A binder for this site on an archaeal MIP18 family-like domain-containing protein faced a mixed chemical problem. Proline, leucine and tryptophan offered nonpolar surface to cover, but among them lay histidines, arginines and a glutamate, polar groups that are costly to take out of water without supplying a partner.

The target sequence: MKPRHYQALSRRVVRMLNGWKDPHNEVAYTATKAMTAVEIGQDGHIEMTIQPARPHCPCCLLDLRSLHQKTASIKGVTNVTITVTGVPASERWTREVNG

The starting design, an 85-residue minibinder: QSLLEVVRELQRKLGGIMAPFSRNAALWKKGDDYYVVENGKNGKISPNPEIWKLSKEDAKEMARLLIGVFPEFEQYLDWEEFNLN

Every structure and every shift in binding described here was computed, not measured. Each trial altered the working design, meaning the best one up to that point, and was compared with it.

## Trial 1: Glu50 and Met62

Leucine in place of Glu50, with glutamine in place of Met62, left predicted affinity about level. On binder strand 4, leucine gave up a salt bridge to target Arg54. On helix 2, methionine had rested against target Pro58, Cys59 and Leu62; glutamine kept Leu62 and hydrogen-bonded to the Pro58 backbone. Losses and gains may have cancelled, and neither change was kept.

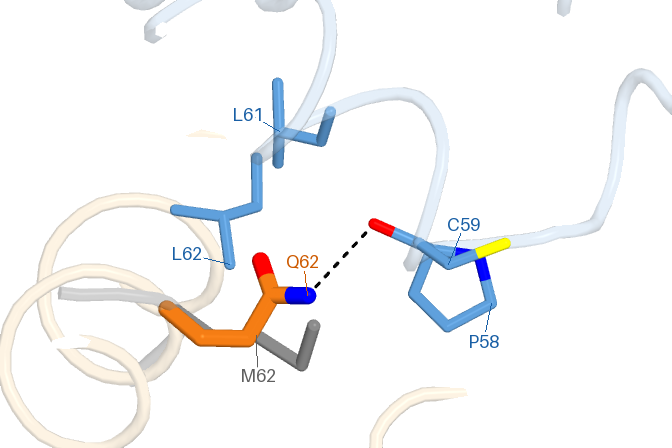
Glutamine in place of Met62, with the old side chain gray, the new one orange, and target Pro58, Cys59, Leu61 and Leu62 blue. Only one of the repeated predictions is pictured each time, with dashes for its possible hydrogen bonds; only those that persist from model to model count as bonds in the text.

## Trial 2: Glu61

Tyrosine in place of Glu61 brought a predicted loss. This helix 2 glutamate had lain against target Leu62 and paired with target Arg65. Tyrosine could not be placed reliably, so the missing negative charge was only a possible cause. Glutamate stayed.

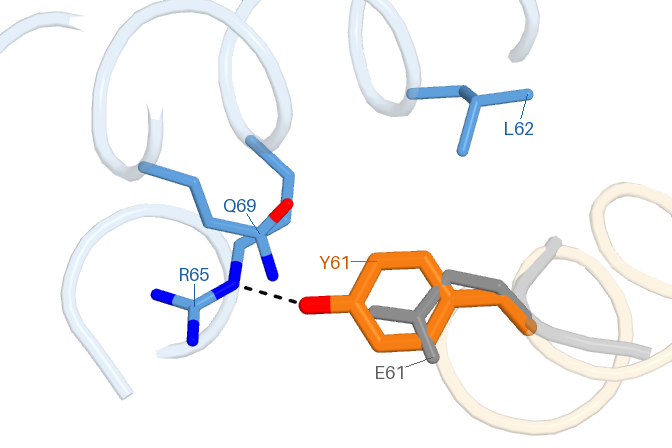
Tyrosine in place of Glu61, with target Leu62, Arg65 and Gln69.

## Trial 3: Glu61 and Gly68

With asparagine in place of Glu61 and serine in place of Gly68, computed binding went down sharply. The glutamate had supplied the bridge to target Arg65, and the glycine, further along helix 2, a backbone hydrogen bond to target Arg95. Both replacements had uncertain positions, and neither could be blamed alone. The pair was dropped.

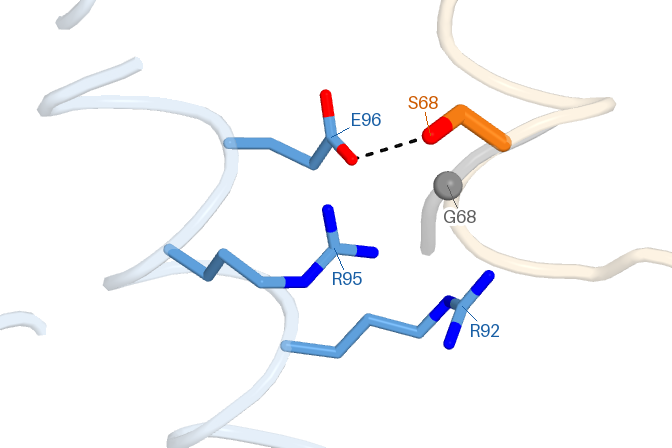
Serine in place of Gly68, with target Arg92, Arg95 and Glu96.

## Trial 4: Trp52

Arginine in place of Trp52 came out ahead in the prediction and entered the working design. The tryptophan on strand 4 had covered target His24 and Cys59, whereas arginine only grazed target Pro23 and Cys59. A flexible polar chain may have suited these loops better than a rigid ring, but the contacts did not explain the gain.

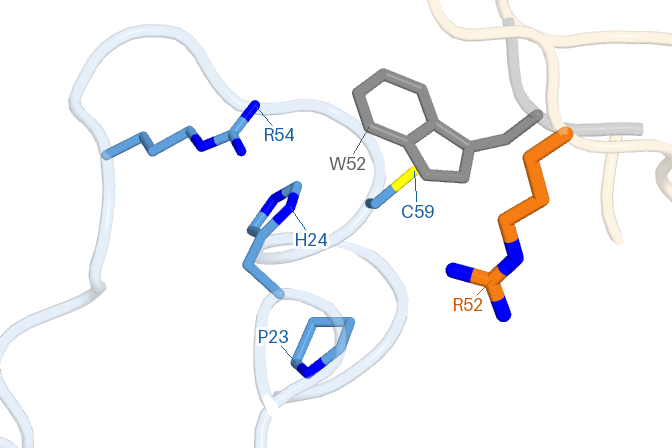
Arginine in place of Trp52, with target Pro23, His24, Arg54 and Cys59.

## Trial 5: Val69

Phenylalanine in place of Val69 produced a large predicted loss. From helix 2, valine had nestled among target Leu61, Arg92, Trp93 and Glu96, its backbone hydrogen-bonded to Arg92. The model gave no dependable placement for the ring. A space that fitted valine was plausibly too tight for it, and valine remained.

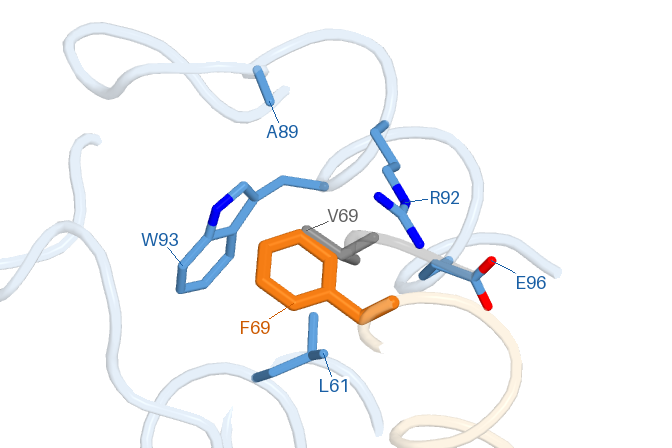
Phenylalanine in place of Val69, with target Leu61, Arg92, Trp93 and Glu96.

## Trial 6: Asp58

Predicted affinity was far lower with tyrosine in place of Asp58. Both side chains met target Leu62 from helix 2, but with tyrosine present, binder Glu61 lost its salt bridge to target Arg65. The bulky ring may have disturbed its neighbours, although that hardly established why the loss was so large. Aspartate was retained.

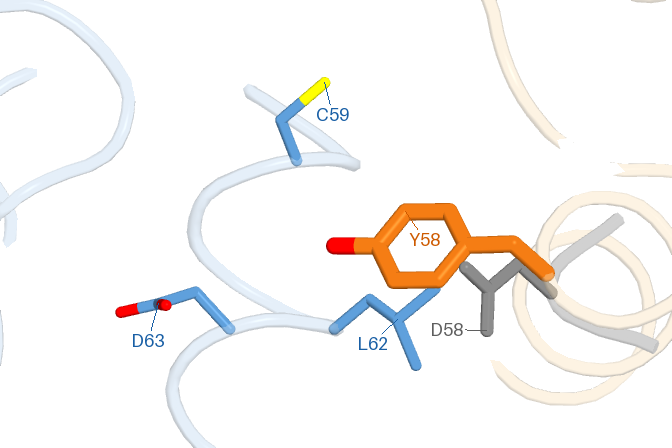
Tyrosine in place of Asp58, with target Cys59, Leu62 and Asp63.

## Trial 7: Met62

Tyrosine in place of Met62 fell far behind in the prediction and was discarded. Methionine had fitted against target Pro58 and Leu62, while the tyrosine's position was unresolved. Since glutamine had been tolerated here as part of a pair, the position seemed to accept a slender, flexible chain more readily than a broad ring.

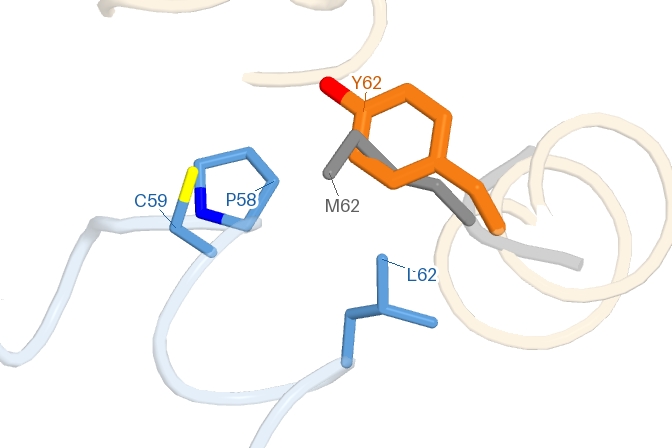
Tyrosine in place of Met62, with target Pro58, Cys59 and Leu62.

## Trial 8: Val36

Isoleucine in place of Val36 sent computed binding down. Either residue reached target Pro58 from strand 3. Elsewhere, binder Arg52 gained a hydrogen bond to target His24, but binder Phe70 lost touch with target His56. One extra carbon may have shifted how the binder sat around the proline. Valine stayed.

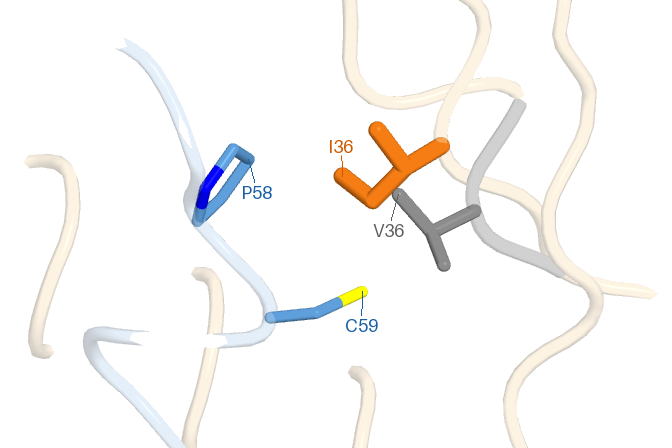
Isoleucine in place of Val36, with target Pro58 and Cys59.

## Trial 9: Gly68

Lysine in place of Gly68 gave a predicted gain and was carried forward. The backbone hydrogen bond to target Arg95 gave way to packing against target Glu96, whose charge complemented lysine's. Binder Ser22 gained a hydrogen bond to the backbone of target His56, and binder Arg23 and Asn24 settled against that histidine, while binder Glu61 lost its bridge to target Arg65. The benefit may therefore have come from a broader adjustment of the interface.

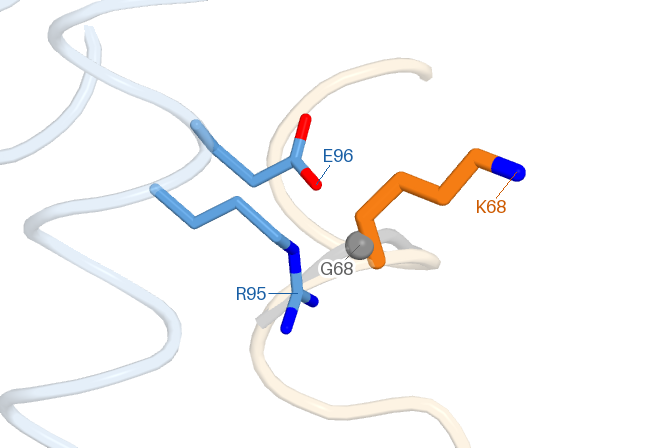
Lysine in place of Gly68, with target Arg95 and Glu96.

## Trial 10: Leu66

With methionine in place of Leu66, predicted affinity was higher, and the change joined the working design. Both helix 2 residues contacted target Pro58 and Leu61. With the partners unchanged, one reasonable inference was that unbranched methionine followed this nonpolar surface more closely than forked leucine could.

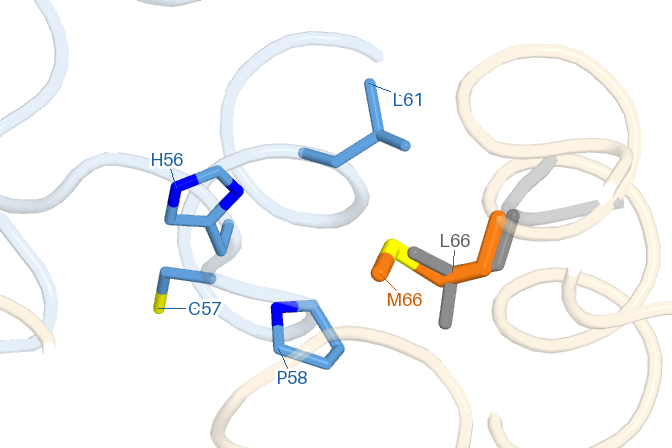
Methionine in place of Leu66, with target His56, Cys57, Pro58 and Leu61.

## Trial 11: Lys68

Glycine in place of Lys68 left computed binding essentially unchanged. Contact with target Glu96 disappeared, and the backbone hydrogen bond to target Arg95 returned. Lysine stayed, but its earlier advantage was not evident now that the binder carried Met66. The value of a side chain may depend on what surrounds it.

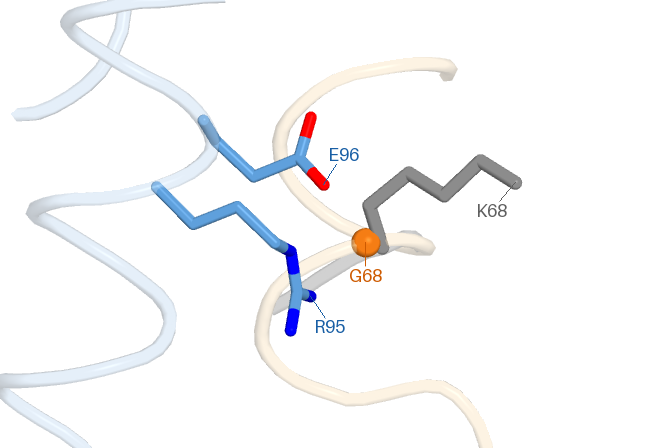
Glycine in place of Lys68, with target Arg95 and Glu96.

## Trial 12: Glu50

Tryptophan in place of Glu50 came out behind in the prediction and was set aside. It traded the salt bridge to target Arg54 for contact with target His24 and Cys59, and binder Glu38 now touched target Pro58. Leucine had also removed that bridge, in a pair with no net cost, so tryptophan's bulk was a likelier cause than lost charge alone.

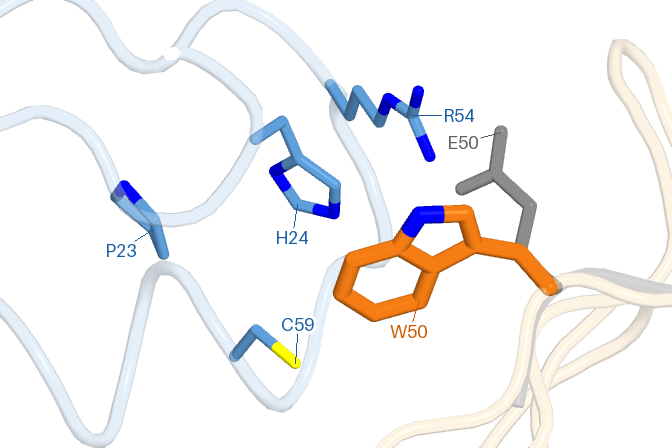
Tryptophan in place of Glu50, with target Pro23, His24, Arg54 and Cys59.

## Trial 13: Gln1 and Val69

Methionine in place of Gln1, together with phenylalanine in place of Val69, led to a large predicted loss. Binder position 1 had no lasting target contact in either form. The ring reached valine's packing partners but lacked the backbone hydrogen bond to target Arg92. Binder Ser22 also let go of target His56, and binder Val36 of target Pro58. Given its poor showing alone, phenylalanine had probably wedged the surfaces apart. Neither change was kept.

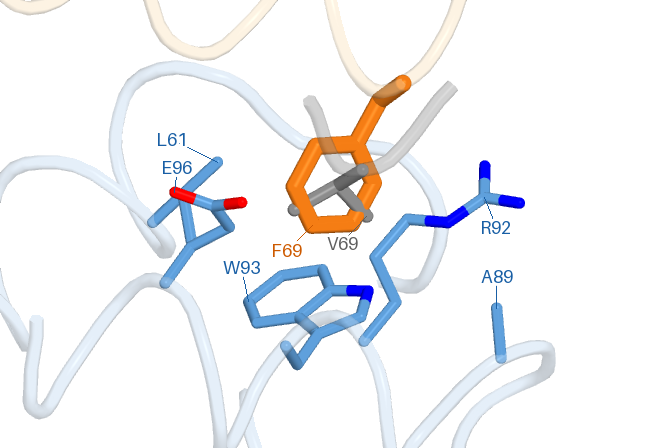
Phenylalanine in place of Val69, with target Leu61, Ala89, Arg92, Trp93 and Glu96.

## Trial 14: Phe21 and Asn39

With isoleucine in place of Phe21 and phenylalanine in place of Asn39, computed binding went up. On strand 1, isoleucine took over the ring's contact with target Pro58, while binder loop position 39 made no consistent target contact before or after. The contacts offered no clear reason, and neither change could claim the gain alone. Both entered the working design.

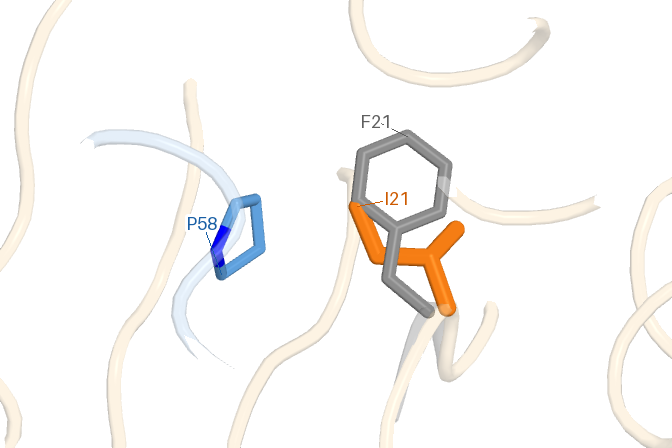
Isoleucine in place of Phe21, with target Pro58.

## Trial 15: Asp58

Glutamine in place of Asp58 made little difference to predicted affinity, so aspartate remained. Glutamine preserved the contact with target Leu62. The negative charge thus appeared dispensable, which suggested that tyrosine's trouble here had been its size or shape.

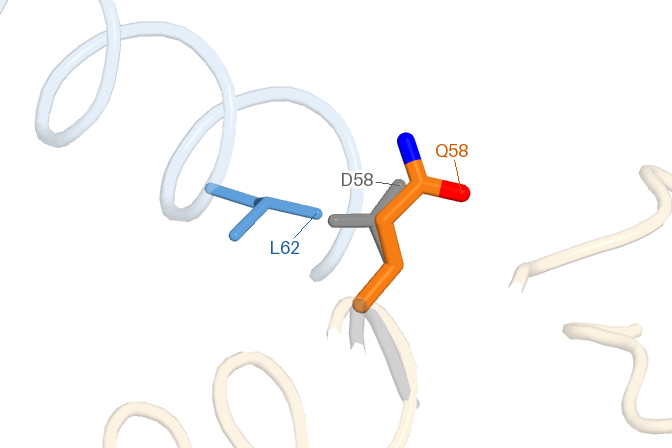
Glutamine in place of Asp58, with target Leu62.

## Trial 16: Ile21

Valine in place of Ile21 came out roughly even in the prediction. The shorter chain only brushed target Pro58, where isoleucine had made fuller contact. Close packing from this position seemed unnecessary, perhaps because other binder residues also surrounded the proline. Isoleucine stayed.

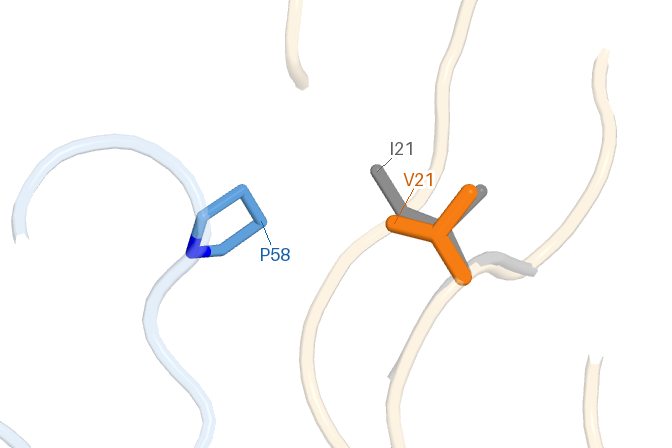
Valine in place of Ile21, with target Pro58.

## Trial 17: Arg23 and Glu57

Alanine in place of Arg23, with lysine in place of Glu57, held computed binding about steady. Alanine still met target His56 from its loop, suggesting that this contact needed little of arginine's length. Position 57 on binder helix 2 had no persistent target partner with either charge. Neither change was adopted.

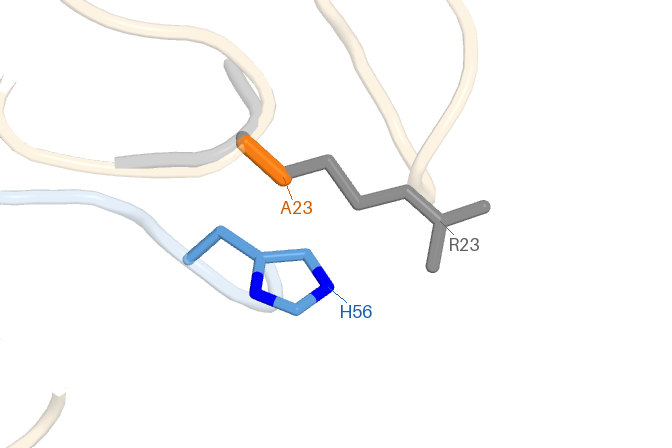
Alanine in place of Arg23, with target His56.

## The design and its target

The best design overall was the one from trial 14, with predicted affinity far higher than the start's. It carried Ile21, Phe39, Arg52, Met66 and Lys68, and its interface was modelled with confidence.

Its sequence: QSLLEVVRELQRKLGGIMAPISRNAALWKKGDDYYVVEFGKNGKISPNPEIRKLSKEDAKEMARLMIKVFPEFEQYLDWEEFNLN

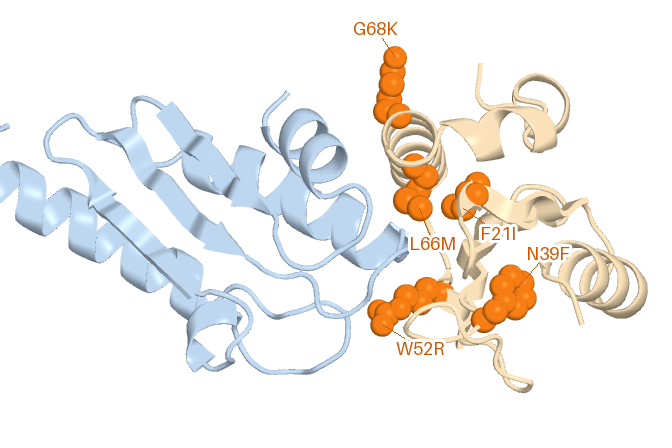
The whole final complex, with the target pale blue, the binder pale orange, and side chains that differ from the start as orange spheres.

The predictions favored a nonpolar centre built from aliphatic side chains. On binder helix 2, Met62, Leu65 and Met66 together covered target Pro58, Leu61 and Leu62, with flexible methionine preferred to leucine at position 66. Compact valines suited binder position 69, beside target Trp93, and position 36, against the proline. At binder position 21, isoleucine and valine served about equally.

Around that centre, the favored design offered mostly polar partners. Binder Arg52 hydrogen-bonded to target His24 and the Pro23 backbone, and binder Ser22 to the backbone of target His56. Binder Glu38 and Glu50 paired with target Arg54, and binder Arg64 with target Glu96. Glutamate remained the best residue tried at binder position 61, whereas charge appeared optional at 23, 58 and 68.

Above all, the predictions favored avoiding added bulk at the interface. Aromatic replacements at binder positions 50, 58, 61, 62 and 69 all lowered computed binding, as did even the small step from valine to isoleucine at 36.